The target was a dynein light chain from Panagrolaimidae, a family of nematodes; the sequence used may be one domain of it. Dynein light chains are small proteins best known as subunits of the dynein motor.

Target sequence: MAPKVDTKPMIETSDMPKPMRDHAMRFVEPLILQQMSDDELANQLREAFDKAYGRGWNCLVGRDFGAYVQHEPRTLAFFYVDRTAVMIFKAK

The binder was a nanobody of 115 residues, which meets its target through three loops, CDR1, CDR2 and CDR3. Residues are numbered sequentially along each chain.

Starting binder sequence: EVQLVESGGGLVQTGDSLRLSCAASGSTDEPDLMAWFRQAPGKQRELVARVFFFDFTYYADFAKVRFTISRDTAKQTVYLQMSSLRPEDTAVYYCAVHVDSRWYWGQGTQVTVSS

Predicted starting complex, target first:
């Protein structure tokens, strides 16, 4: 049986439009539940966003980290699913 | 409350094709992701392919050339078209979906490829 996650994603910082941010959250949740490694998750989310929203996306996945990035307007989302932190953005 | 019913498995010869189907019922929400996994005797269950709600697909390396995942959203059904089957493809194939923050699994369908 696959494990359950009852906790909603927790948004730390985002200027990304809600439908787009929801896209990212819906993408990562099932993969985190399947215990995909942080490195592979980052790569797959980045690739999905390149395909959906044009090239140039960057993604970090890990645990509790701080970050500041220069990004194009309306491209930053930084959120948790369970204990996994996900940051995705387009760099300037 | 979501139930998954796989069909299309069976005994085939090397080189044959098979099409697996999996119908989801008992939910009104669109799945985030629909997937096929397989488990050969003595091995861990492994991903074959998955398709997301926005039609982004991902294939395991062994499946990239010979297998195609697709879905019919009106029927909440996911398919796996398998071609050029080989004995090493012998496994129980499981349908899985993620919806309402949960994974749901079918009971599996046996695919056996003989020489």

Nothing here was measured at the bench: the structures and the effects on binding are all computed predictions.

In the starting model, CDR2 did much of the work. The binder's Phe52, Phe53, Phe54 and Phe56 lay over target helices, meeting His23, Arg26, Phe27, Leu31, Glu47, Ala48 and Lys51. Beside them, the binder's Arg50 touched the target's Leu31 and hydrogen-bonded to its Gln44, which Tyr58 also contacted. In CDR1, Asp32 formed a salt bridge with the target's Arg26, though the target's like-charged Glu29 was close by. In CDR3, His98, Ser101 and Trp103 met the target around Glu29 and Pro30, while Arg102 lay near Lys4, another positive charge.

Each candidate below was compared with the parent, meaning the best design at that point.

## Candidate 1: phenylalanine 53 to leucine

The mutation was phenylalanine 53 to leucine, in CDR2. In the parent, Phe53 rested against the target's His23 and Arg26. The model suggested that the change left affinity for the target far lower than before, so the parent stayed. No trustworthy placement of the candidate was obtained, so contacts cannot explain the loss; leucine's lack of an aromatic ring may have mattered.

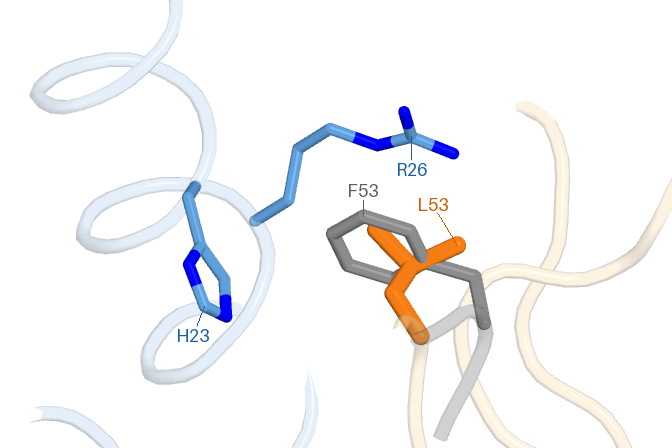
Close-up of phenylalanine 53 to leucine, with the old side chain in gray, the new one in orange and the target's His23 and Arg26 in blue. Throughout, dashed lines are the polar contacts of just the one model drawn; a bond that most other predictions lack is treated as absent in the text.

## Candidate 2: serine 101 to aspartate

The mutation was serine 101 to aspartate, in CDR3. Ser101 had hydrogen-bonded to the target's Glu29. The aspartate form of the binder was predicted to grip the target much less tightly, and the parent was kept. The model could not settle on a bound arrangement. A likely reason is charge: aspartate would bring a second negative group towards Glu29.

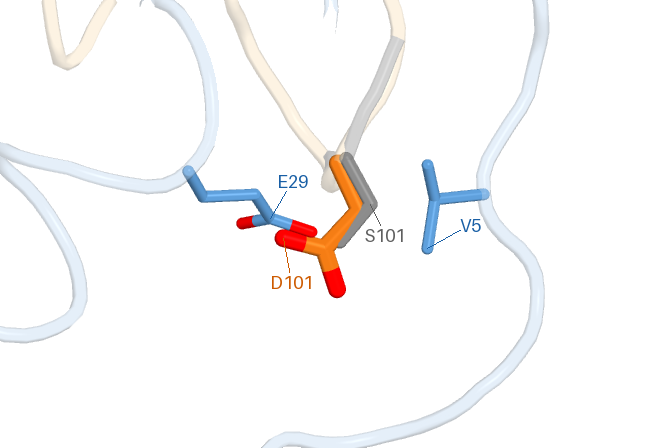
Close-up of serine 101 to aspartate, laid onto the earlier design's pose, with the target's Val5 and Glu29.

## Candidate 3: phenylalanine 52 to histidine

The mutation was phenylalanine 52 to histidine, in CDR2. Phe52 had touched the target's Phe27 and Leu31. With this change made, binding to the target was predicted to be better, and the candidate became the new parent. His52 kept the contact with Phe27 but lost Leu31. The contact list therefore does not explain the gain, though histidine did retain an aromatic ring to set against Phe27.

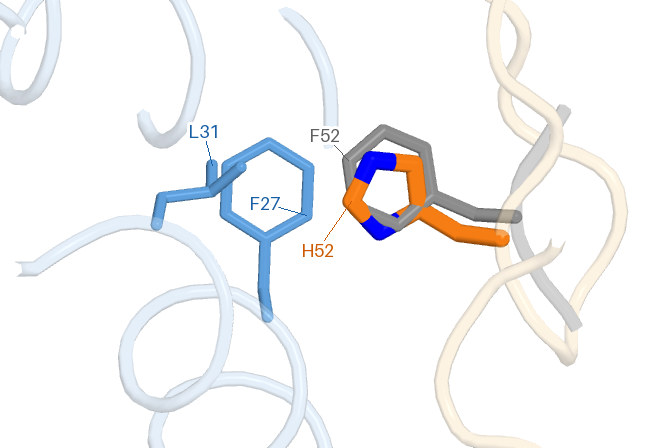
Close-up of phenylalanine 52 to histidine, with the target's Phe27 and Leu31.

## Candidate 4: histidine 52 to isoleucine

The mutation was histidine 52 to isoleucine, at the position just changed. His52 was touching the target's Phe27. Isoleucine 52 vs. the parent: far weaker, by prediction, so histidine stayed. No dependable pose came out, leaving the cause open. Isoleucine is greasy but not aromatic, which may be why it fared worse than histidine here.

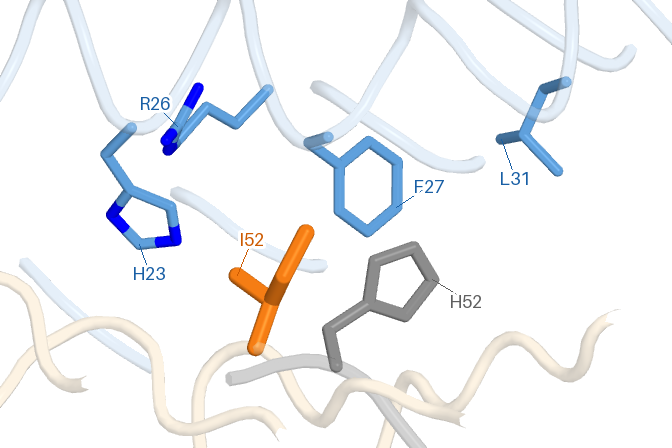
Close-up of histidine 52 to isoleucine, with the target's His23, Arg26, Phe27 and Leu31.

## Candidate 5: phenylalanine 54 to tyrosine

The mutation was phenylalanine 54 to tyrosine, in CDR2. In this parent, Phe54 met the target's His23 and Ala52. The takeaway for tyrosine 54 was that predicted binding deteriorated, and the parent did not change. Tyr54 still met His23 and reached Phe27, but gave up Ala52. The added hydroxyl is polar, and it may have suited these largely nonpolar surroundings poorly.

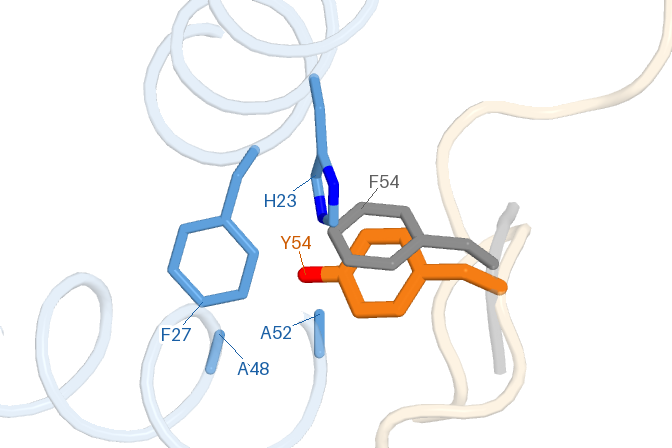
Close-up of phenylalanine 54 to tyrosine, with the target's His23, Phe27, Ala48 and Ala52.

## Candidate 6: phenylalanine 56 to isoleucine

The mutation was phenylalanine 56 to isoleucine, in CDR2. Phe56 had touched the target's Phe27, Glu47, Ala48 and Lys51. The model suggested that isoleucine left affinity for the target higher than before, and the candidate became the new parent, with His52 retained. Ile56 met Ala48, Lys51 and Ala52. Elsewhere, the binder's Phe53 gained the target's Phe27 and Phe49 while losing Arg26, and Trp103 lost Gln34. Perhaps the smaller side chain left room for Phe53 to find nonpolar partners.

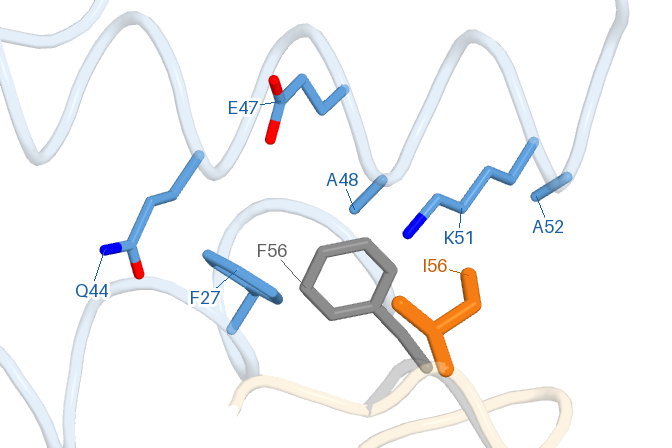
Close-up of phenylalanine 56 to isoleucine, with the target's Phe27, Gln44, Glu47, Ala48, Lys51 and Ala52.

## Candidate 7: histidine 98 to methionine

The mutation was histidine 98 to methionine, in CDR3. His98 had lain against the target's Glu29 and Pro30. The methionine form was predicted to grip the target far less tightly, so the parent was retained. Its placement was too uncertain to read contacts from. Methionine is nonpolar, and may have been a poorer neighbor than histidine for the charged Glu29.

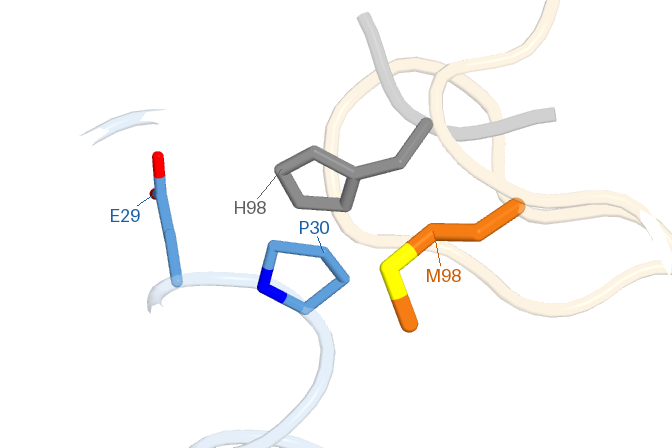
Close-up of histidine 98 to methionine, with the target's Glu29 and Pro30.

## Candidate 8: phenylalanine 53 to leucine, in the newer parent

The mutation was again phenylalanine 53 to leucine, now alongside His52 and Ile56. Phe53 was touching the target's His23, Phe27 and Phe49. With leucine there, binding was predicted to be poorer, and the parent stood. Leu53 met His23 and Arg26 but neither target phenylalanine, and the binder's Phe54 lost Tyr53. New contacts from His52 to Leu31 and from Ser101 to Lys8 did not make up for this. Leucine, smaller and not aromatic, probably filled the site less well.

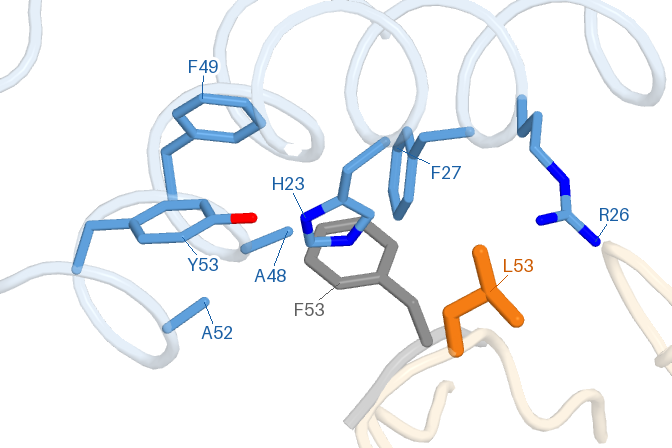
Close-up of phenylalanine 53 to leucine in the newer parent, with the target's His23, Arg26, Phe27, Ala48, Phe49, Ala52 and Tyr53.

## Candidate 9: aspartate 32 to tryptophan

The mutation was aspartate 32 to tryptophan, in CDR1. Asp32 held the target's Arg26 in a salt bridge, with Glu29 a like-charged neighbor. Tryptophan 32 vs. the parent: weaker, by prediction, and aspartate was kept. Trp32 made no lasting contact with the target. Tryptophan carries no charge to pair with Arg26, which probably accounts for the loss.

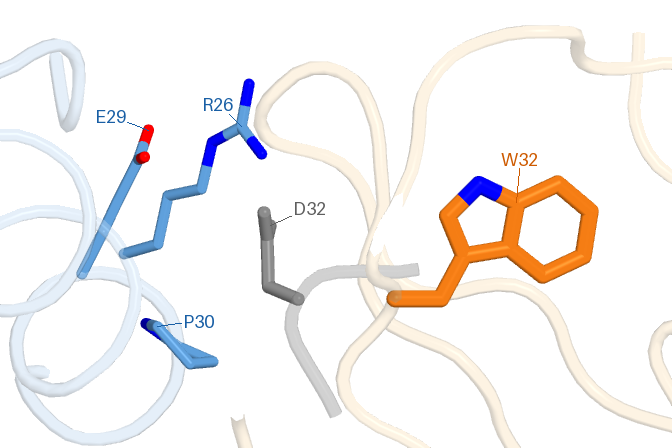
Close-up of aspartate 32 to tryptophan, with the target's Arg26, Glu29 and Pro30.

## Candidate 10: serine 101 to aspartate, in the newer parent

The mutation was serine 101 to aspartate once more, with His52 and Ile56 in place. Ser101 was still hydrogen-bonded to the target's Glu29. The takeaway was that predicted binding deteriorated badly, and the parent remained. Again the model gave no pose worth interpreting. Repulsion between aspartate and Glu29 remains the plausible reason.

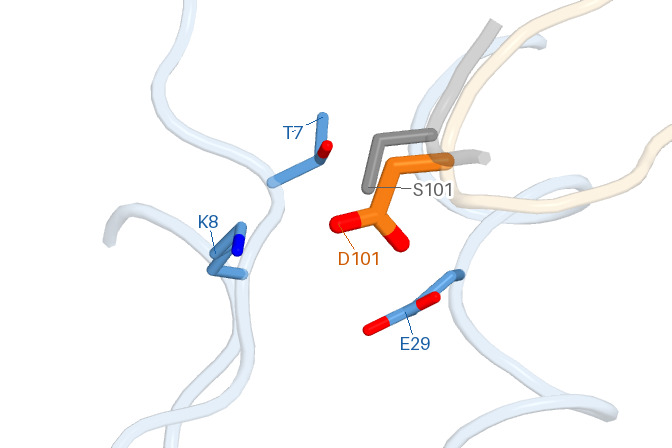
Close-up of serine 101 to aspartate in the newer parent, with the target's Thr7, Lys8 and Glu29.

## Candidate 11: aspartate 32 to threonine

The mutation was aspartate 32 to threonine, replacing the partner of the target's Arg26 with a small, uncharged side chain. The model suggested that this left affinity for the target lower than before, so the parent carried on. Thr32 still touched Arg26, but the salt bridge was gone, as was a hydrogen bond from the binder's Glu30 backbone to Arg26. Losing the negative charge is the likely reason.

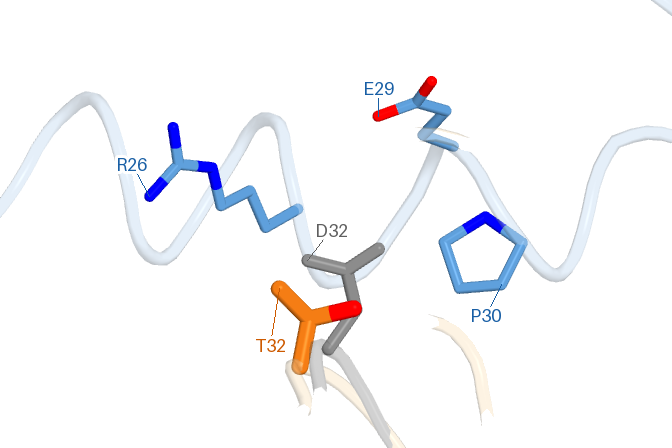
Close-up of aspartate 32 to threonine, with the target's Arg26, Glu29 and Pro30.

## Candidate 12: phenylalanine 53 to histidine

The mutation was phenylalanine 53 to histidine. Phe53 had been in contact with the target's His23, Phe27 and Phe49. The histidine form was predicted to grip the target much less tightly, and the parent was unchanged. His53 kept only His23, and the binder's Phe54 lost Tyr53. Histidine is aromatic but more polar than phenylalanine, probably a drawback beside Phe27 and Phe49.

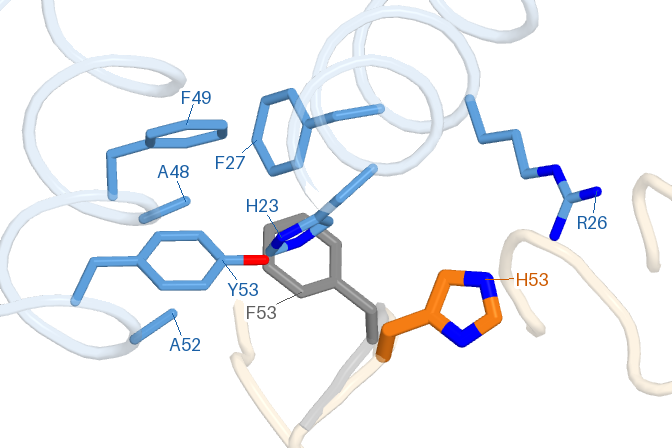
Close-up of phenylalanine 53 to histidine, with the target's His23, Arg26, Phe27, Ala48, Phe49, Ala52 and Tyr53.

## Candidate 13: aspartate 32 to glutamate

The mutation was aspartate 32 to glutamate, which kept the negative charge on a longer side chain. Asp32 had both touched and salt-bridged the target's Arg26. With glutamate, binding was predicted to be poorer, and aspartate stayed. Glu32 still touched Arg26 and sat near the like-charged Glu29, but the salt bridge vanished, along with the Glu30 backbone hydrogen bond. The extra length may have spoiled the pairing.

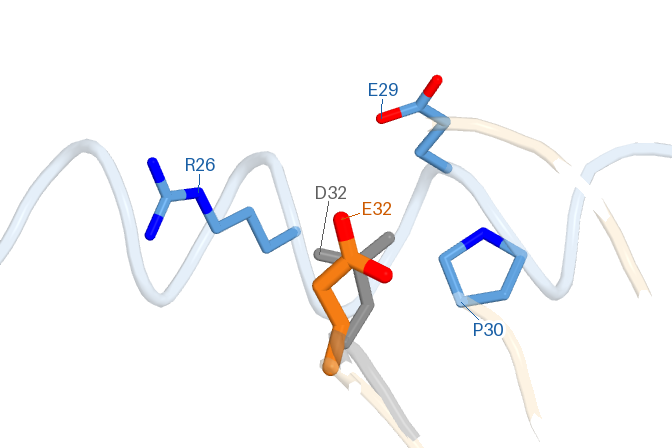
Close-up of aspartate 32 to glutamate, with the target's Arg26, Glu29 and Pro30.

## Candidate 14: phenylalanine 53 to glycine

The mutation was phenylalanine 53 to glycine, removing the side chain that met the target's His23, Phe27 and Phe49. Glycine 53 vs. the parent: far weaker, by prediction, so the parent held. Gly53 made no steady contact, and the binder's Phe54 lost Tyr53. His52 gained Leu31, evidently too little to compensate. With no side chain, glycine had nothing to fill the site.

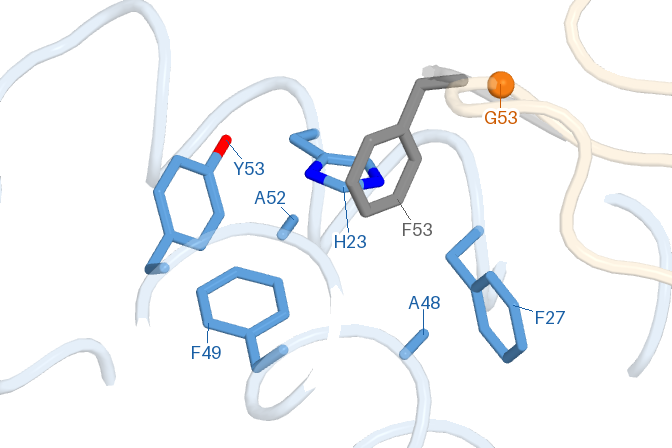
Close-up of phenylalanine 53 to glycine, with the target's His23, Phe27, Ala48, Phe49, Ala52 and Tyr53.

## Candidate 15: phenylalanine 54 to proline

The mutation was phenylalanine 54 to proline. Phe54 had touched the target's His23, Ala52 and Tyr53. The takeaway was a large predicted deterioration in binding, and the parent was kept. Pro54 retained only His23. Next to it, the binder's Phe53 exchanged His23, Phe27 and Phe49 for Arg26, while His52 gained Leu31. Proline is smaller and not aromatic, and its rigidity may also have disturbed Phe53.

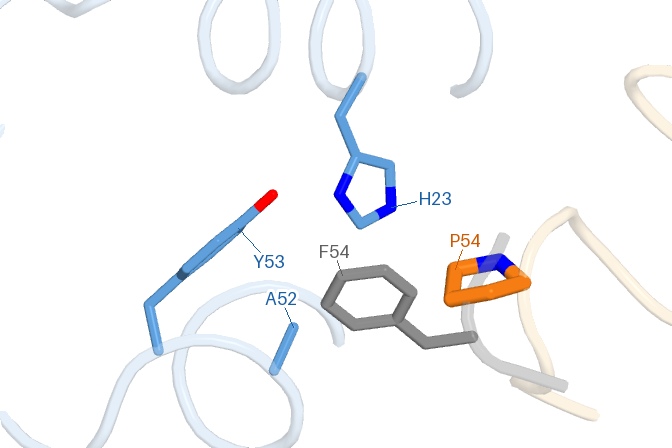
Close-up of phenylalanine 54 to proline, with the target's His23, Ala52 and Tyr53.

## Candidate 16: phenylalanine 53 to valine

The mutation was phenylalanine 53 to valine, at the site facing the target's His23, Phe27 and Phe49. The model suggested that valine left affinity for the target far lower than before, and the parent stayed. Val53 met Phe27 and Arg26 but lost His23 and Phe49. His52 gained Leu31, while the binder's Arg102 came near the like-charged Lys4. Valine was probably too small to replace the ring.

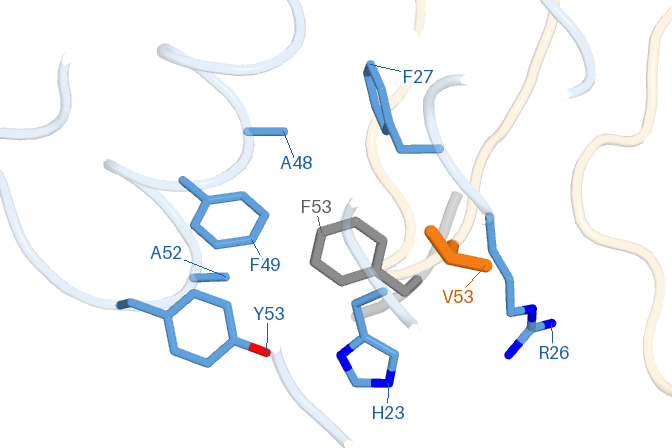
Close-up of phenylalanine 53 to valine, with the target's His23, Arg26, Phe27, Ala48, Phe49, Ala52 and Tyr53.

## The best design and what the target wants

The best design was the parent from candidate 6, the starting binder with histidine at 52 and isoleucine at 56. It was predicted to bind far better than the start, and its modelled interface carried moderate confidence.

Final binder sequence: EVQLVESGGGLVQTGDSLRLSCAASGSTDEPDLMAWFRQAPGKQRELVARVHFFDITYYADFAKVRFTISRDTAKQTVYLQMSSLRPEDTAVYYCAVHVDSRWYWGQGTQVTVSS

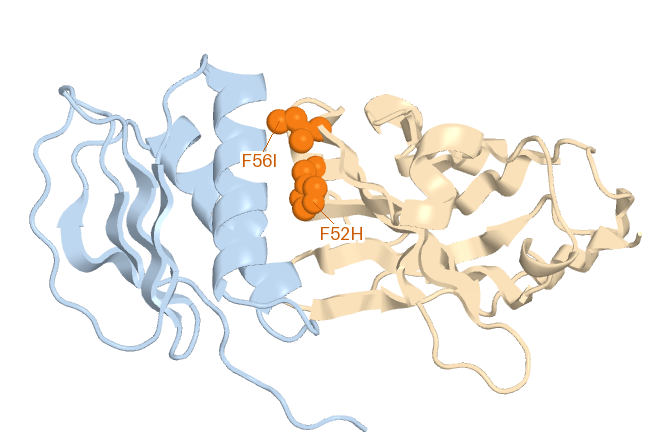
The whole final complex, with the target in pale blue, the binder in pale orange and the side chains that differ from the start as orange spheres.

The predictions favor a CDR2 that lays aromatic side chains on the target's helices. Position 53 wanted phenylalanine against His23, Phe27 and Phe49: leucine, histidine, glycine and valine all fared worse. Position 54 also favored phenylalanine, over both tyrosine and proline. At 52, histidine did better than phenylalanine and isoleucine, for reasons the contacts leave unclear. At 56, isoleucine beat phenylalanine beside Ala48, Lys51 and Ala52, though no other residue was tried there.

In CDR1, the predictions favor aspartate at 32 to pair with the target's Arg26; neither losing the charge nor lengthening the side chain helped. In CDR3, they favor a small, uncharged serine at 101 and advise against aspartate near the target's Glu29. Histidine at 98 looked worth keeping, on the evidence of a single replacement. The binder's Arg50, Tyr58 and Trp103 also made contacts in the final model, but they were never varied, so their importance remains untested.